# Substitutions in a minibinder for 6-carboxytetrahydropterin synthase

The target was 6-carboxytetrahydropterin synthase.

Target sequence: MYQIETTISFEAAHRLYGIDTYSKECSDSIHGHSYKVTVYLSRSETTKSGMVIDFKYIKKIIKETIENKYDHSLILRDIDPLVSAIQTFAPEQKLNVVSDSPTAEWMAWTFYYELFHEIKKIDEWVDIVMVSVQETENNIATYFEGEY

Starting binder sequence: MILLDALGRNRRLFPLPKTGALIFVTETGELRLVRHDGSARKLSPEEEARVRAEHPEIAAEIEAVKAEEAAQ

All structures and binding effects here are model predictions, and experiments might show otherwise.

## Candidate 1: L3F, G20R, L22F

Binder L3 lay against target I30 and H31, G20 grazed target S29, and L22 rested on target I30 and L82. With these substitutions, predicted association deteriorated sharply. No reliable pose emerged. Three larger side chains may have crowded the interface, though their effects could not be separated.

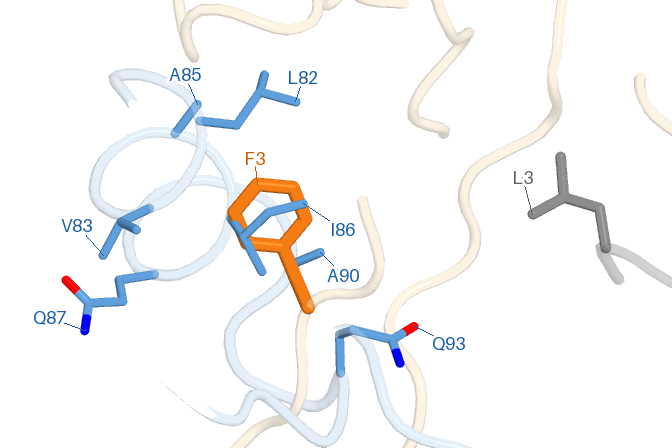
L3F overlaid on the parent's pose near target L82, I86 and Q93, with the old side chain gray, the new one orange and target residues blue. Only one of the repeated predictions is pictured each time, with dashes for its possible hydrogen bonds; the text follows the consensus of the predictions, so the two can differ.

## Candidate 2: R12Y

The binder's loop residue R12 only brushed target E92. Relative to the parent, still the starting design, R12Y was predicted to disfavor complex formation. The placement became uncertain, perhaps because a positive charge near the glutamate had helped in this background.

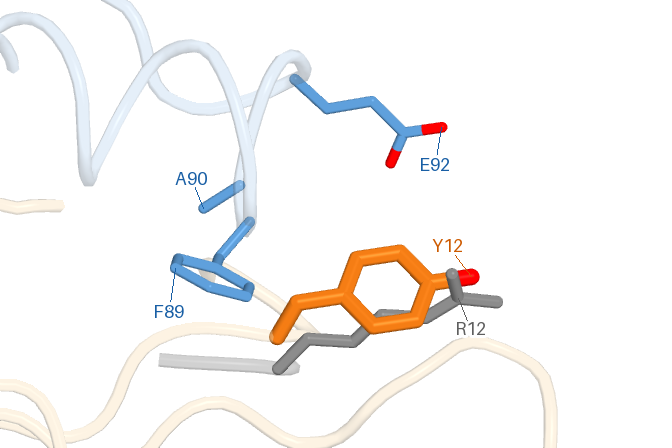
R12Y with target F89, A90 and E92.

## Candidate 3: I2E, L7D, H36L

Binder I2 contacted target G32 and H33, while L7, in the first helix, lay on target A13, L74 and Q93. Binder H36 met target D28 and hydrogen-bonded through its backbone to target R15. Engineered into the parent, the set greatly loosened predicted binding, leaving no dependable pose. Putting a carboxylate against the greasy L74 was one plausible cost.

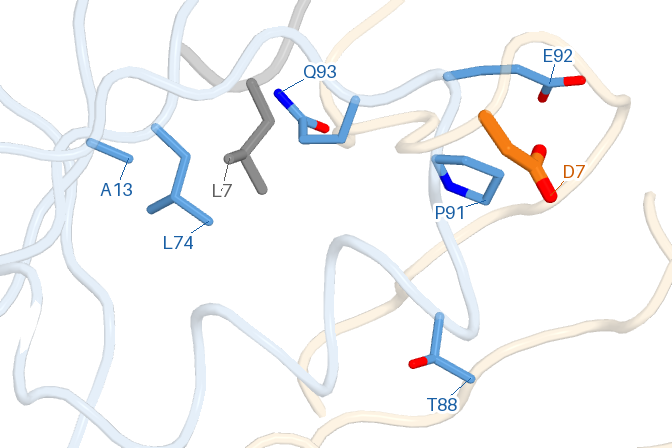
L7D overlaid on the parent's pose near target A13, L74 and Q93.

## Candidate 4: L22F

Binder L22, on the second strand, sat against target I30 and L82. With L22F alone, modelled association fell steeply. The binder could not be placed with confidence, suggesting that this parent did not accommodate the larger ring.

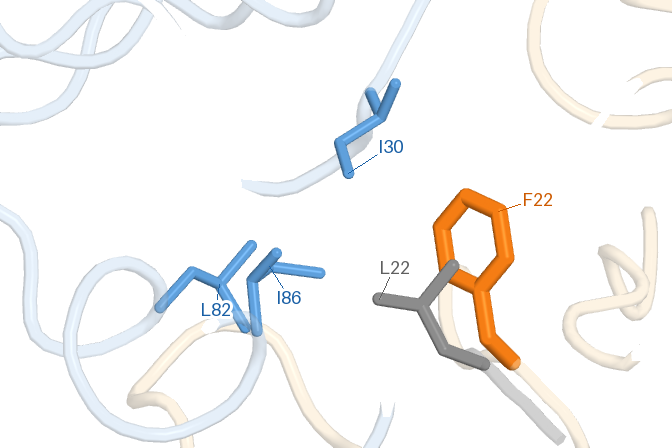
L22F overlaid on the parent's pose beside target I30, L82 and I86.

## Candidate 5: N10Y, F24K, G38W

Binder N10 hydrogen-bonded to target Q93, F24 covered target I86, F89 and A90, and G38 skimmed target P81, L82 and A85. Together the substitutions were predicted to strongly disfavor the complex. No pose was trustworthy. A lysine on a hydrophobic patch and a tryptophan in a glycine's space were both reasonable suspects.

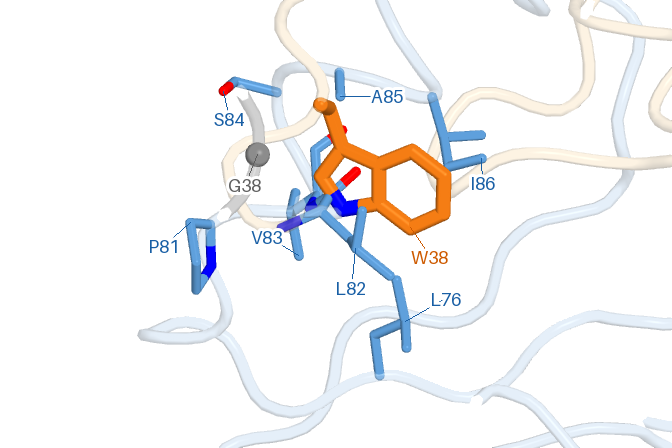
G38W overlaid on the parent's pose near target P81, L82 and A85.

## Candidate 6: I2T

Near the binder's N terminus, I2 leaned on target G32 and H33. Introducing threonine left predicted binding about the same, and the parent was kept. T2 made no lasting contact and binder A6 lost target E11 and A13, but binder M1 reached E11, possibly compensating.

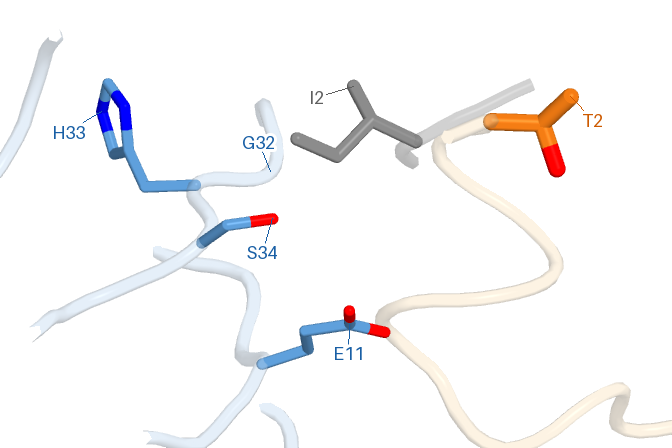
I2T with target E11, G32, H33 and S34.

## Candidate 7: L22T

Binder L22 supplied a nonpolar contact with target I30 and L82. With L22T, computed association weakened greatly, and no convincing pose remained. The short, polar threonine probably covered those aliphatic side chains poorly.

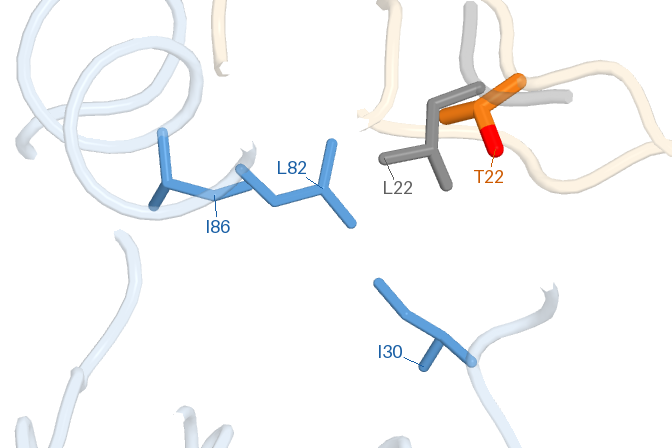
L22T overlaid on the parent's pose beside target I30, L82 and I86.

## Candidate 8: R12Y, L13I, R32Y

Binder R12 grazed target E92, while the strand residues L13 and R32 contacted target Q93 and F89, respectively. Relative to the parent, the trio was predicted to favor complex formation, and this candidate became the parent.

Y12 lay along E92 and Q93, with a backbone hydrogen bond to Q93. I13 added target I86, and Y32 retained F89, a natural partner for an aromatic ring. Elsewhere, binder F24 gained target A85, and binder A6 traded its backbone hydrogen bond with target S73 for one with H72. Since R12Y alone had fared worse, the gain presumably required one or both accompanying substitutions.

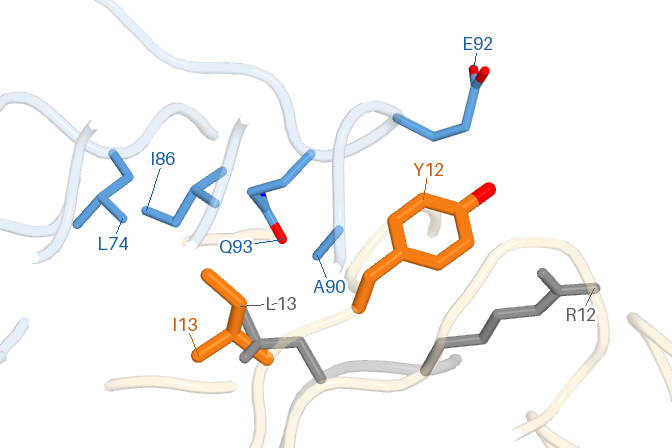
L13I and R12Y with target I86, E92 and Q93.

## Candidate 9: I13V

Binder I13 touched target I86 and Q93. Valine in its place roughly preserved predicted binding, and the parent stayed. V13 kept Q93 but no longer reached I86, so that contact apparently contributed little.

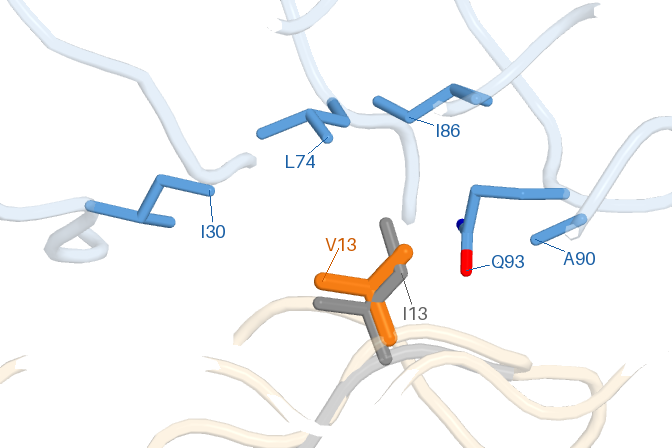
I13V with target L74, I86 and Q93.

## Candidate 10: D5Y, N10Q, F24H

Binder D5 and N10 had marginal contacts with target H72 and Q93, respectively, whereas F24 spanned target A85, I86, F89 and A90. With these substitutions, modelled association dropped markedly. The pose was unresolved. Histidine's more polar ring may have suited that nonpolar helix face badly, although it was not tested alone.

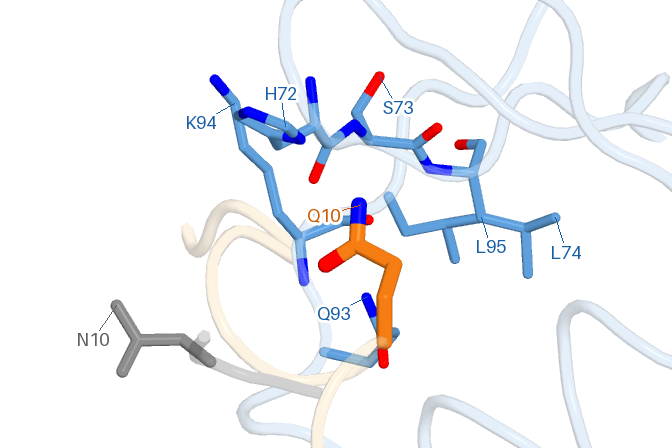
N10Q overlaid on the parent's pose near target H72, L74 and Q93.

## Candidate 11: A6V, G8A, Y32R

Binder A6 nestled against target A12 and hydrogen-bonded through its backbone to target H72, which binder G8 brushed. Binder Y32 lay on target F89. The combination was predicted to heavily disfavor the complex and gave no secure placement. Extra bulk close to the target backbone, or loss of the aromatic pairing, could have been responsible.

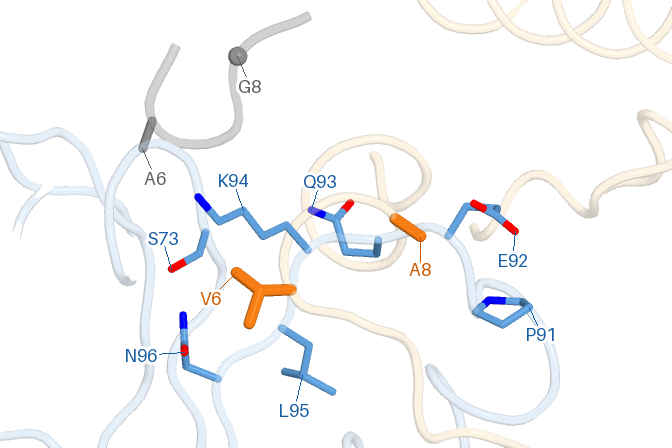
A6V and G8A overlaid on the parent's pose near target S73, E92 and Q93.

## Candidate 12: I2T

In the parent from candidate 8, binder I2 had no persistent target contact. Engineered into this background, I2T tightened predicted binding and was carried forward. T2 merely grazed target G32, but neighboring M1 formed a backbone-to-backbone hydrogen bond with G32 and settled against target H33, while binder L7 lost target A13. The benefit, absent in candidate 6, may have come from repositioning the N terminus.

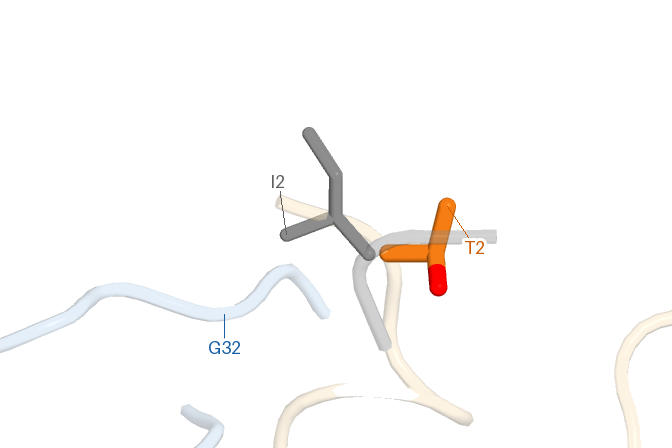
I2T beside target G32.

## Candidate 13: N10K

The binder's loop residue N10 made only glancing contact with target Q93. With N10K, predicted association deteriorated severely. The binder moved to a different pose, where K10 lay among target Y112, Y113, F116 and E145 and formed a salt bridge with target D127. These plentiful contacts belonged to another site and evidently did not make up for the original interface.

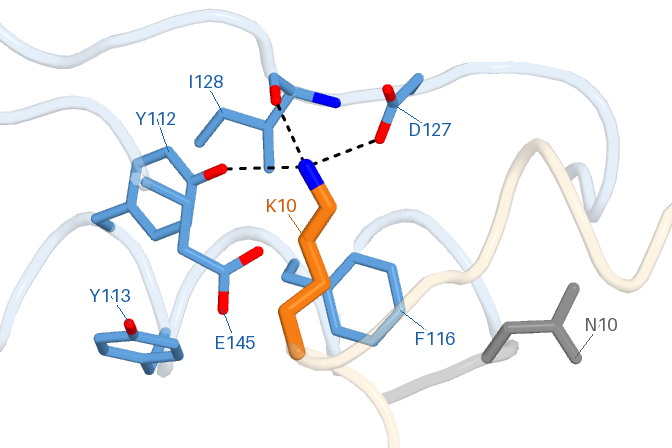
N10K with the two binders superposed, showing target Y112, Y113, F116, D127 and E145.

## Candidate 14: R11E, Y12H, A40G

Binder R11 brushed target Q93, Y12 lay along target E92 and Q93, and A40, on the fourth strand, touched target F89. Relative to the parent, the set was predicted to disfavor binding by a wide margin. None of the new residues held a stable contact, and binder M1 lost its hydrogen bond to target G32. Losing both the tyrosine's surface and the alanine's methyl probably outweighed small gains around the first helix.

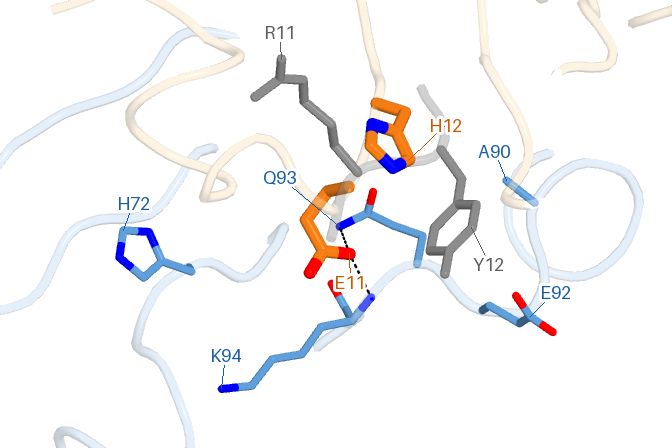
Y12H and R11E with target E92, Q93 and K94.

## Candidate 15: Y12S, Y32R, G38L

Binder Y12 covered target E92 and Q93, Y32 met target F89, and G38 passed close to target P81, L82 and A85. These substitutions loosened modelled binding drastically, and no credible pose was found. Removing both tyrosines likely sacrificed useful surface, and leucine may not have fitted at position 38.

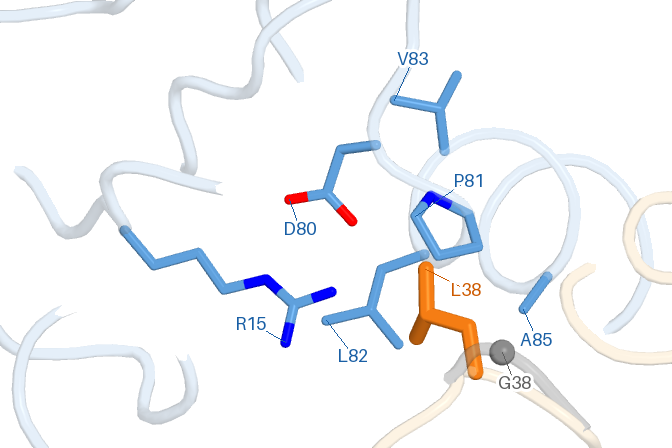
G38L overlaid on the parent's pose near target P81, L82 and A85.

## Candidate 16: R11L, D37F, G38S

Binder R11 lightly touched target Q93, D37 target P81, and G38 target P81, L82 and A85. With all three replaced, predicted association declined steeply and the pose became unreliable. Such faint contacts explained little, though glycine may have allowed a backbone shape that other residues resist.

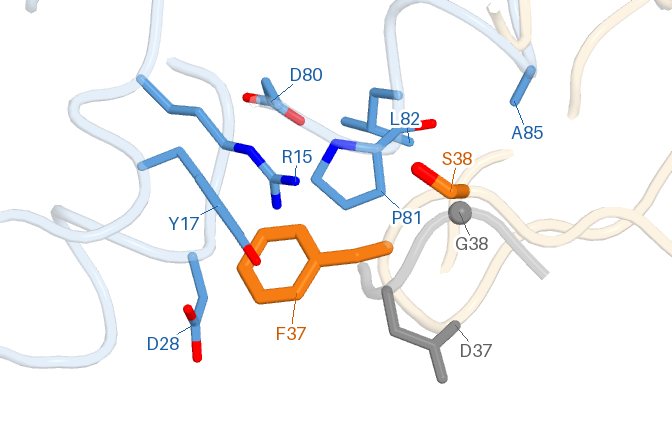
D37F and G38S overlaid on the parent's pose near target R15, P81 and L82.

## Candidate 17: R11K, L22F, H55N

Binder R11 grazed target Q93, L22 now contacted only target L82, and H55 had no regular target partner. Relative to the parent, the combination was predicted to strongly favor complex formation, and it became the new parent.

F22 bridged target I30 and L82, while K11 stayed marginal and N55 made no steady contact. Binder T26 gained a backbone-to-backbone hydrogen bond with target F89, binder L7 gained Q93, and an unfavorable approach of binder E27 to target E92 eased, although binder I13 lost I86 and Q93. The ring plausibly filled space that leucine had left open. Yet L22F had fared far worse in candidate 4, so any benefit depended on the earlier or accompanying substitutions.

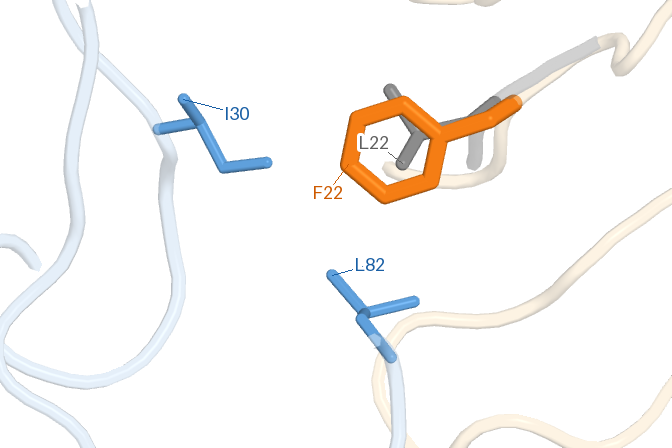
L22F with target I30 and L82.

## Candidate 18: D5L, A40M, Q72K

Binder D5 skimmed target E11 and H72, A40 rested on target F89, and the terminal Q72 brushed target E92. Engineered into the parent, these substitutions greatly loosened predicted binding. No pose could be trusted. Methionine may have been too long to fit against F89, but its effect was not isolated.

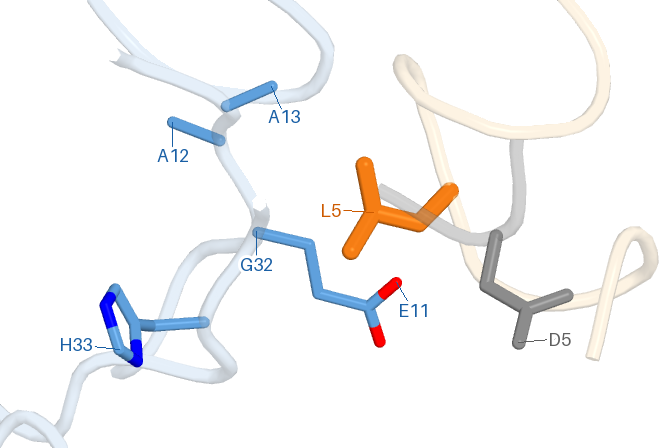
D5L with target E11, A12, A13 and H33.

## Candidate 19: A6I, R35K, E69F

Binder A6 fitted against target A12 and A13, with its backbone hydrogen-bonded to target H72. Binder R35 grazed target L82, and E69 lay near the like-charged target E92. With these substitutions, computed association fell sharply, leaving the placement uncertain. As with valine earlier, a branched side chain at position 6 may have cost more than any relief of repulsion could repay.

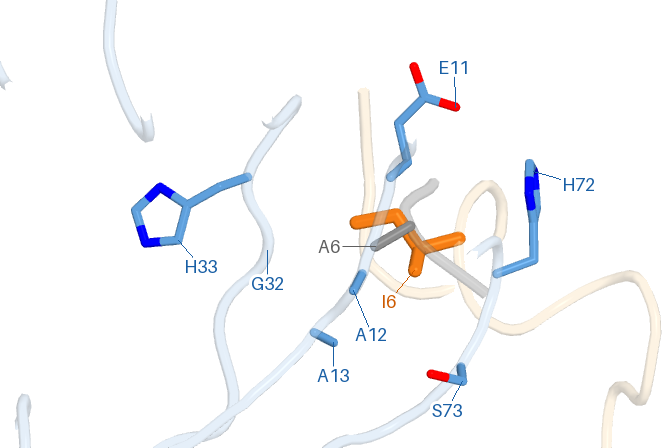
A6I with target A12, A13, H72 and S73.

## The final design and the target's preferences

Candidate 17 was the best overall, predicted to bind far better than the start and with a confidently modelled interface. It carried I2T, R11K, R12Y, L13I, L22F, R32Y and H55N.

Final binder sequence: MTLLDALGRNKYIFPLPKTGAFIFVTETGELYLVRHDGSARKLSPEEEARVRAENPEIAAEIEAVKAEEAAQ

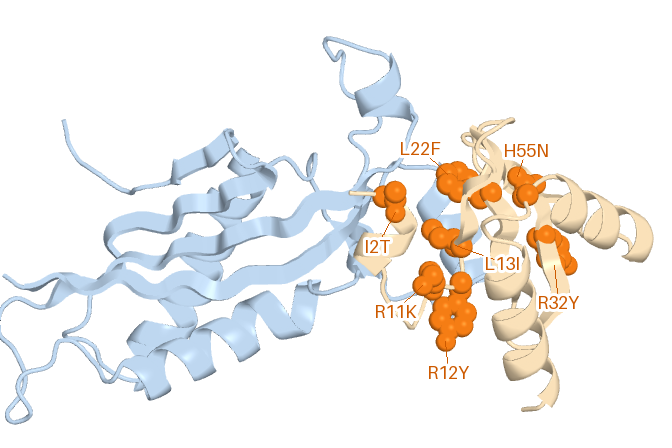
The final complex, with the target pale blue, the binder pale orange and side chains that differ from the start as orange spheres.

The predictions favored nonpolar coverage of the target helix from L82 to F89. Binder F24 lay across it, Y32 and the small A40 met F89, and position 22 needed a sizeable hydrophobic residue for target I30 and L82, with phenylalanine suiting only the later background. Binder L3 added to the cover on I30, L7 met target L74, and Y12 lay along target E92 and Q93. Position 13 accepted isoleucine or valine. Backbone hydrogen bonds tied binder M1, A6, Y12, T26 and H36 to target G32, H72, Q93, F89 and R15, respectively.

The predictions argued against threonine at binder position 22 and lysine at 10. More tentatively, since these changes came only in groups, they argued against polar or charged residues at 7 and 24, enlarging A6 or G38, replacing A40, and giving up either tyrosine. They favored judging each substitution in its background, because I2T, R12Y and L22F all fared differently in different company.